Shaping a minibinder against a STAS/SEC14 domain-containing protein

How can a small helical protein fit a surface where oily side chains lie among acids, bases and exposed backbone? Covering nonpolar surface is generally favorable, but polar groups that lose their water need new partners. That is the problem posed by this site on a STAS/SEC14 domain-containing protein from Cytophagales.

Target sequence: MLLASPTPLVDISYRPDLHIVVVRWLGVTTDEETRRVYRQLGALPEPLCRFWLLDARRRPSSSPAVTNWIFDVLAPQLAQRLGGPIYLSYLISPSHLAAAESFQQESNAAGGLRLPYRLNYASQEGDATEWLLQAQQTEAAGAAQSVADPLPAIS

Starting 65-residue binder: MTESEKELLEYQRKFLKKDFEEPTEDSAIELVRFLAKKLFSYGTLTEEEQKAAKLAFKFLRKLKQ

This is the structural model for those sequences.
Amino acid sequence: MLLASPTPLVDISYRPDLHIVVVRWLGVTTDEETRRVYRQLGALPEPLCRFWLLDARRRPSSSPAVTNWIFDVLAPQLAQRLGGPIYLSYLISPSHLAAAESFQQESNAAGGLRLPYRLNYASQEGDATEWLLQAQQTEAAGAAQSVADPLPAIS
Amino acid sequence: MTESEKELLEYQRKFLKKDFEEPTEDSAIELVRFLAKKLFSYGTLTEEEQKAAKLAFKFLRKLKQ
């Protein structure tokens, strides 16, 4: 399902079968265009979705200012409003994946960080998608376990 | 303090430009967040940054035992 996008350089759509928002960079965006894309993602009225696939194979580097705003301002606000961390699975070119894979593998081995977001990098769309599906399954299992936990006795 | 913890401390001081006395959970997480943002902004990490990340993650895993 195609969603409104603030720029012709970025396509935004929603996969209702997977409950994933898909963002595809078609070309280079300025800092202001990039901020508008992330603001639009945070403002989507329905479906409320914390699972984002971001095809950034054609996107250049982001400035540190945009990066800081995304992760220090936007993600905490969204996580609070939506009730959980934002999962960002970035599809990147294979030439950039080696450094990203090492970082990601170490992050996963450490059990993740308690941040208002989770990051993933992959060079194949199927892998980027599967990471998000696994995140959904992990949350669903955690929610089922929490509901099943016995409550303290009340006399 | 182990040798890897001393090495981590040097990276924390270098990259975060703060006078940490020892690694802690909070300071290791701070370094990981700094490196995560570098990776996001530039699409890569230098070999030194990758080594710093490995040391921070090793330290954090140790704390979870």

Every structure and binding outcome here comes from computation, and none from experiment. Each variant is made from, and compared with, the best design so far, called the current lead. Mutations are always in the binder.

Q: What do F40W and F57R do? F40, in helix 2, rests against target S62, T67, I70, F71 and Y90, while F57, in helix 3, meets target F103, E106, S107 and A110.

A: The variant ranks far worse, and no reliable bound arrangement emerges. Tryptophan may be too bulky, or arginine too polar, but their effects cannot be separated.

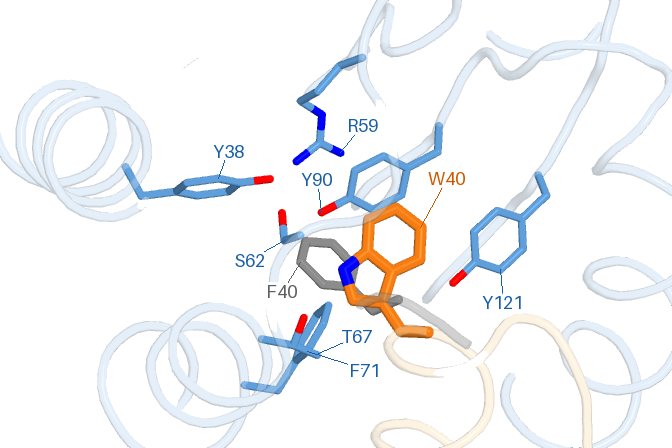
F40W is shown near target T67, F71 and Y90, with the old side chain gray, the new one orange and target residues blue. Here and below, any dashes link polar atoms that lie close in one sampled model; the description keeps to bonds found in a majority of the models.

Q: How do F57H and K64R fare? F57 lies along the target helix bearing F103, and K64, ending helix 3, hydrogen-bonds to the backbone of target A110.

A: The pair is predicted to bind better and becomes the current lead. H57 keeps target F103, E106 and S107, and binder V32 gains F103. R64 bonds to the backbone of target A110 and G112, despite the like charge of R114 nearby. Arginine's extra hydrogen-bond donors may help, though neither mutation is tested alone.

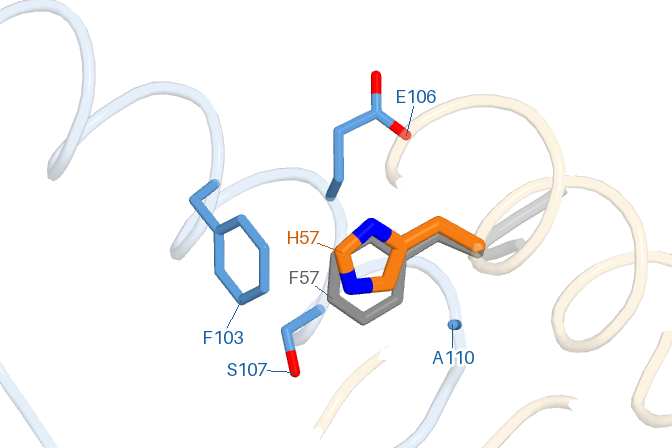
F57H is shown with target F103, E106, S107 and A110.

Q: What follows from L39Y and R61Q? L39, in helix 2, touches target A99, A100 and F103. R61, in helix 3, forms a salt bridge with target E106 and leans on A109 and A110.

A: The predicted effect is negative. Y39 adds target Y121 and a hydrogen bond to the H96 backbone, but Q61 only grazes E106. Binder V32, R33 and F40 also shed contacts, so the losses probably outweigh the gains.

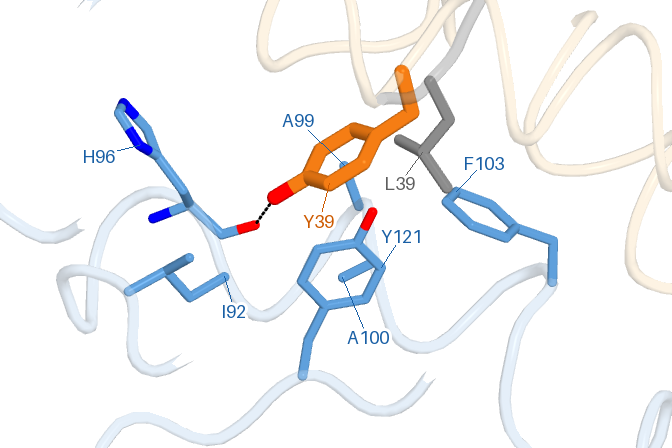
L39Y appears beside target H96, A99, A100, F103 and Y121.

Q: What about L39F with E25D? L39 sits on the same nonpolar patch, and E25, early in helix 2, pairs with target R114.

A: This variant scores below the current lead. The shorter D25 loses the salt bridge. F39 reaches target Y121, but binder V32 and H57 leave F103, and F40 leaves S62. As with tyrosine, a ring here may displace its neighbors.

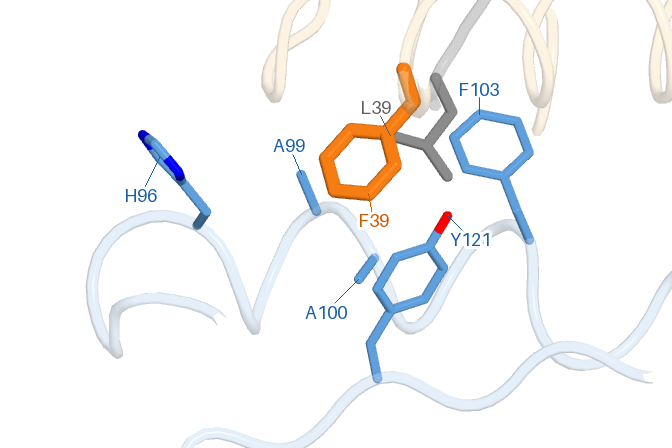
L39F is drawn with target A99, A100, F103 and Y121.

Q: How do E25P, A36M and R64E compare? E25 pairs with target R114, A36 in helix 2 touches target F103, and R64 bonds to the target backbone.

A: They are far inferior by the score. M36 adds target Y117 and L119, but P25 has no lasting contact and E64 merely brushes A109. Glutamate cannot replace arginine as a hydrogen-bond donor, and methionine may crowd the interface.

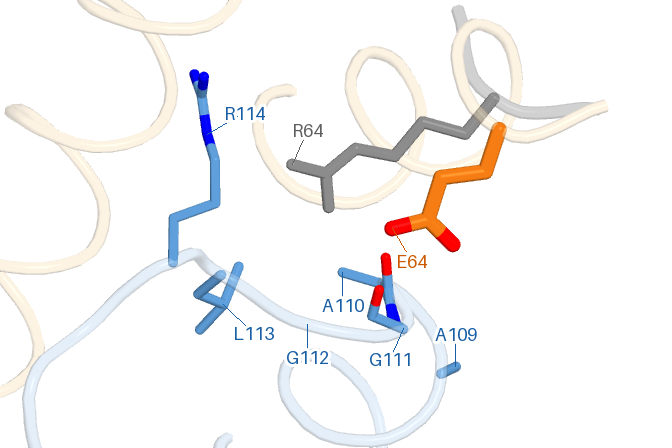
R64E is shown near target A109, A110, G112 and R114.

Q: What happens with E25Y, A36W and Y42W? These helix 2 positions contact target R114, F103 and P64, respectively.

A: The variant ranks far worse. Yet Y25 bonds to the target R114 backbone, W36 meets target T67, F71, F103 and L119 and bonds to Y121, and W42 reaches target R59, S61, I92 and H96. These contacts do not explain the drop, although strain from added bulk is possible.

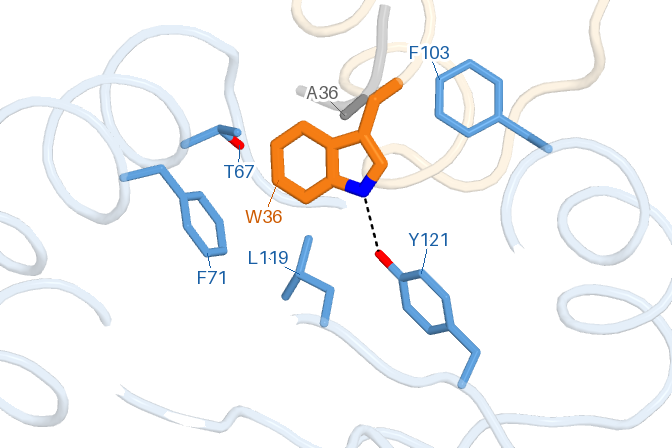
A36W appears among target T67, F71, F103, L119 and Y121.

Q: Where do L35A and A36T rank? Both original helix 2 residues lie against target F103.

A: They score below the current lead. Both still touch F103, and T36 adds target L119, but binder V32 and L45 lose F103. Threonine's branched, polar side chain may suit this helical spot poorly, though L35A could also contribute.

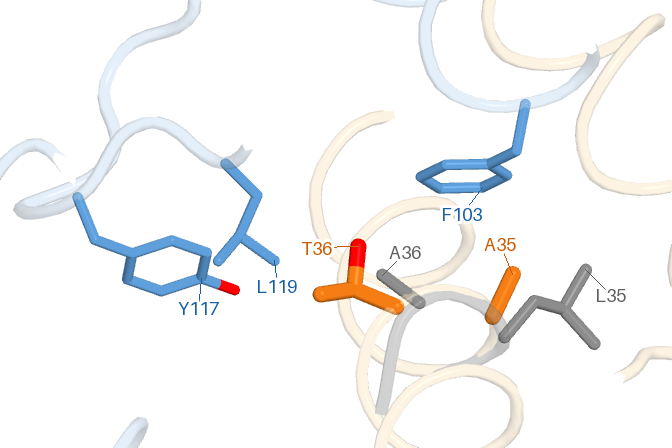
A36T and L35A are shown with target F103, Y117 and L119.

Q: What do F34I, A36G and K58R bring? A36 touches target F103, while F34 in helix 2 and K58 in helix 3 have no lasting target contact.

A: The predicted effect is positive, and all three enter the current lead. I34 and R58 still lack steady partners, and G36 only skims F103. Binder I29 gains target R114 and L115, while V32 and L35 leave F103 and R33 loses its bond to the F71 backbone. Glycine may let the helix settle differently, but no mutation earns the credit alone.

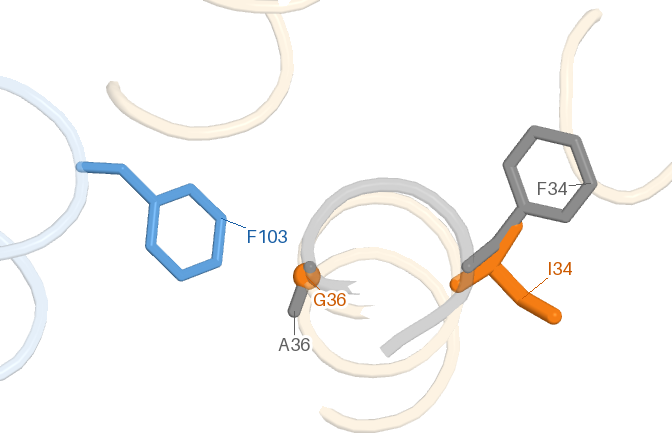
A36G and F34I are drawn with target F103.

Q: How do F40V, H57N and R64L fare? F40 contacts target S62, T67, F71 and Y90. H57 meets target F103, E106, S107 and A110, and R64 bonds to the backbone of target A110 and G112.

A: This variant is predicted to bind far worse. V40 loses S62, N57 trades its packing for a bond to the target S102 backbone, and L64 touches G112 without hydrogen bonding. Several anchors probably weaken together.

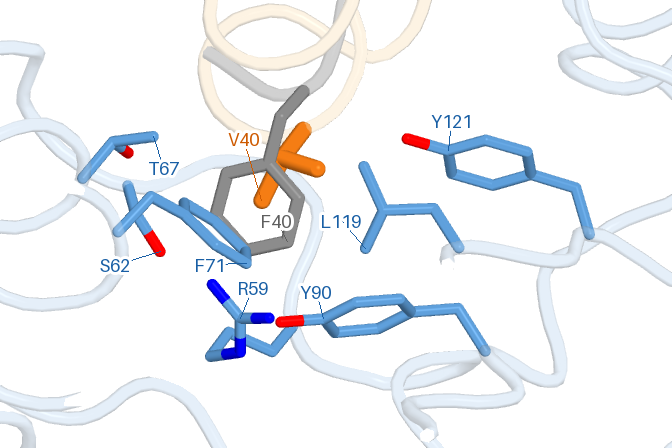
F40V is shown near target S62, T67, F71 and Y90.

Q: What is the effect of D26Y and H57R? D26, in helix 2, forms a salt bridge with target R114, and H57 spans target F103 to A110.

A: The pair is inferior by the score. Y26 finds no steady partner, and R57 keeps only target F103 and E106. Binder E25 and I29 also release R114, so a looser hold on that target loop may outweigh gains at binder L35, L39 and S41.

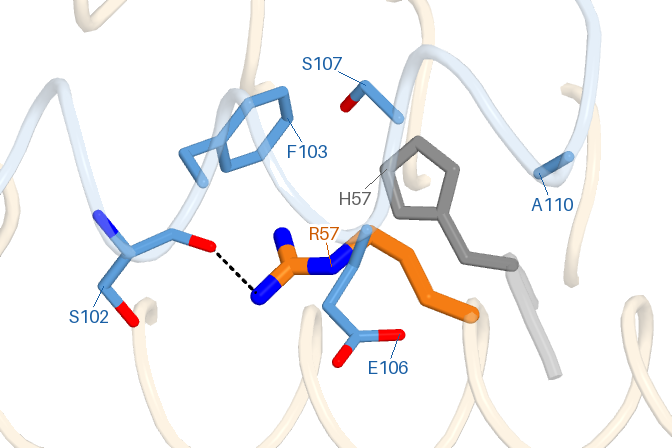
H57R appears beside target F103, E106, S107 and A110.

Q: What about E25W and L60K? E25 pairs with target R114, and L60, in helix 3, rests on target L113.

A: The variant scores far below the current lead and cannot be placed on the target with confidence. Removing an acid and putting a positive charge near target L113 and R114 plausibly mismatches this oily, basic loop.

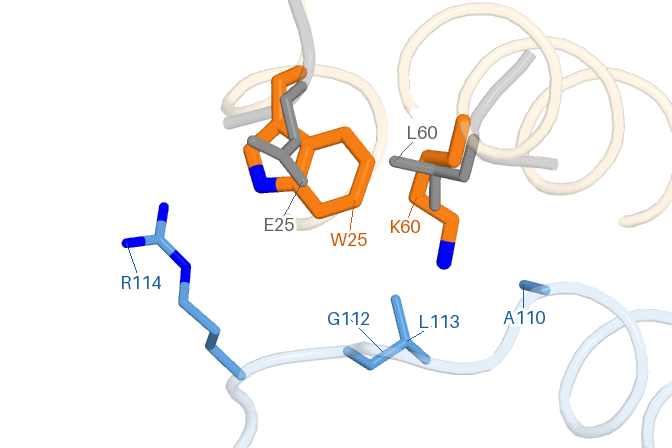
L60K and E25W are shown with target G112, L113 and R114.

Q: How do E25Y and R61I compare? E25 pairs with target R114, while R61 pairs with target E106 and touches A109.

A: The ranking is essentially unchanged, and the current lead stays. Y25 bonds to the R114 backbone, and I61 lies against target A109 and A110. Both salt bridges seem replaceable by other contacts, although opposing effects could be cancelling.

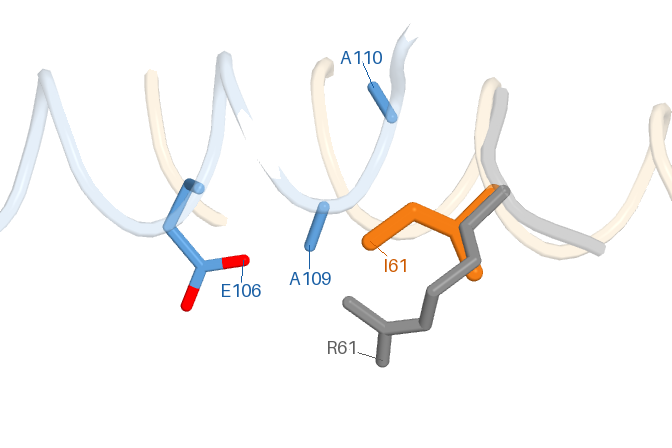
R61I is drawn with target E106, A109 and A110.

Q: What follows from Y42V and T44I? Y42 lightly brushes target P64, and T44, in the loop after helix 2, just reaches target A99.

A: The variant ranks worse. V42 grazes target S61, I44 has no lasting contact, and binder S41 touches target T67 without its former hydrogen bond. The cost may therefore be indirect.

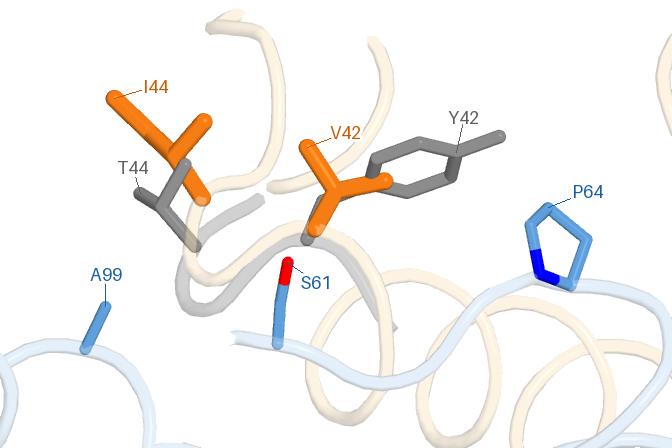
Y42V and T44I appear near target S61, P64 and A99.

Q: What do V32G and H57F do? V32, in helix 2, touches target L113, and H57 meets target F103, E106, S107 and A110.

A: The pair is superior by the score and joins the current lead. F57 keeps those partners and adds L113, which G32 now only skims. Binder I29 shifts from target R114 and L115 to L113, and D26 loses its salt bridge. Removing valine may make room for phenylalanine to reach L113, a contact absent at the start.

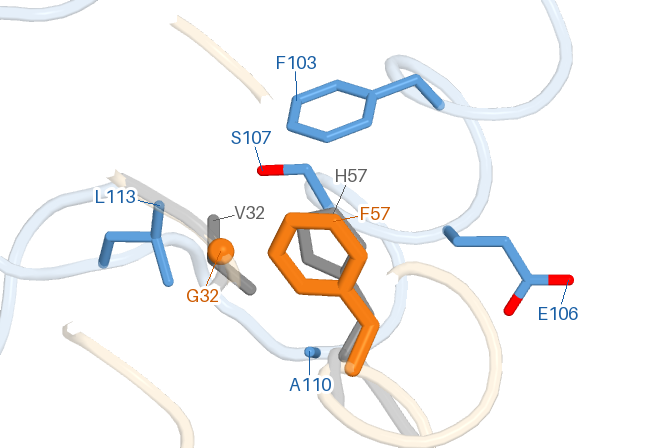
H57F and V32G are shown with target F103, E106, S107, A110 and L113.

Q: Where do L39E and F40L rank? L39 covers target A100 and F103, and F40 sits against target S62, T67, F71 and Y90.

A: They rank far worse, with no trustworthy model of the complex. Burying a charge on a nonpolar patch is probably costly, and leucine may not fill the ring's space.

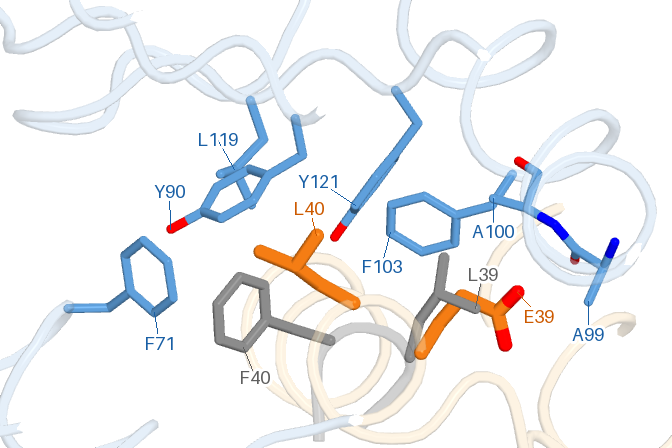
F40L and L39E are laid onto the earlier design's pose, near target F71, Y90, A100 and F103.

Q: What happens with F40G and Y42I? F40 lies beside target F71 and Y90, and Y42 now rests on target P64.

A: The predicted effect is strongly negative. G40 offers only a backbone hydrogen bond to target Y121, I42 touches target S61, and binder R58 loses a salt bridge it had formed with target E106. Lost aromatic packing is the likely cause.

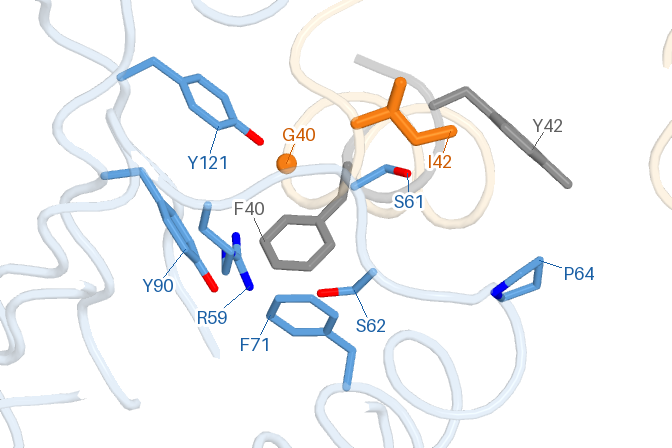
F40G and Y42I are drawn with target S61, P64, F71, Y90 and Y121.

Q: How do E25R, Y42I and A53G fare? E25 now only grazes target R114, Y42 touches target P64, and A53, in helix 3, meets target F103.

A: The variant is predicted to bind far worse. The new residues make only glancing contact with target G112, S61 and F103, respectively. Binder S41 loses its bond to target T67, and K54 and R58 leave target E106. Thinner packing and repulsion from R114 may both contribute.

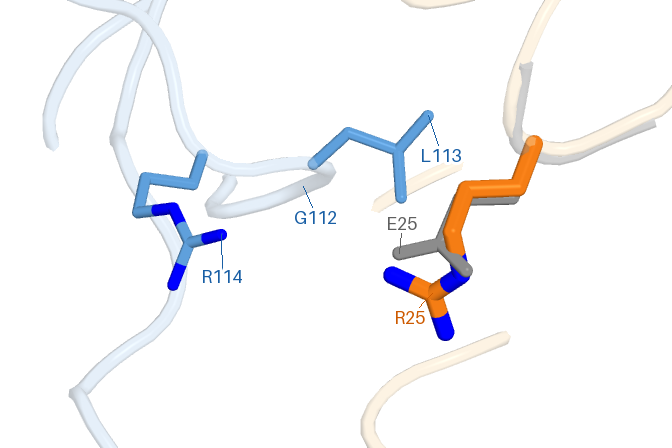
E25R is shown near target G112, L113 and R114.

The best design overall is the V32G and H57F variant, which ranks far better than the start. It carries V32G, F34I, A36G, K58R and K64R, with phenylalanine restored at position 57, and its interface is confidently predicted.

Final sequence: MTESEKELLEYQRKFLKKDFEEPTEDSAIELGRILGKKLFSYGTLTEEEQKAAKLAFRFLRKLRQ

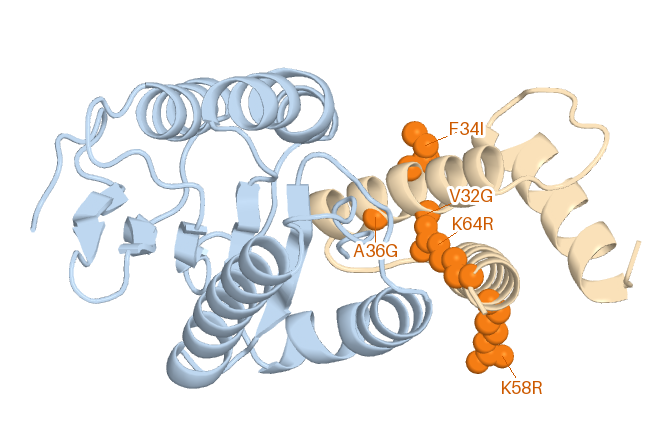
The final complex shows the target in pale blue and the binder in pale orange, with side chains that differ from the start as orange spheres.

The predictions favor a closely fitted nonpolar core, although mutations always came in groups, so preferences at single positions remain inferences. Phenylalanine suits binder position 40, against target F71 and Y90, and leucine suits 39, against A100 and F103. Binder L45, A53 and a ring at 57 also surround target F103. Tyrosine at 42 covers target P64, while I29 and F57 meet target L113. Small residues at 32 and 36 appear to leave room for this fit.

Around the core, the predictions favor matched polar groups. Binder R33 and K37 pair with target D72, R58 pairs with target E106, S41 bonds to target S61, S62 and T67, and R64 bonds to the backbone of target A110 and G112. They disfavor variants that replace F40 or Y42, enlarge position 36, put a ring or charge at 39, or bring positive charge to 25, 57 or 60. For this target, extra contacts from a bigger side chain do not by themselves mean better predicted binding.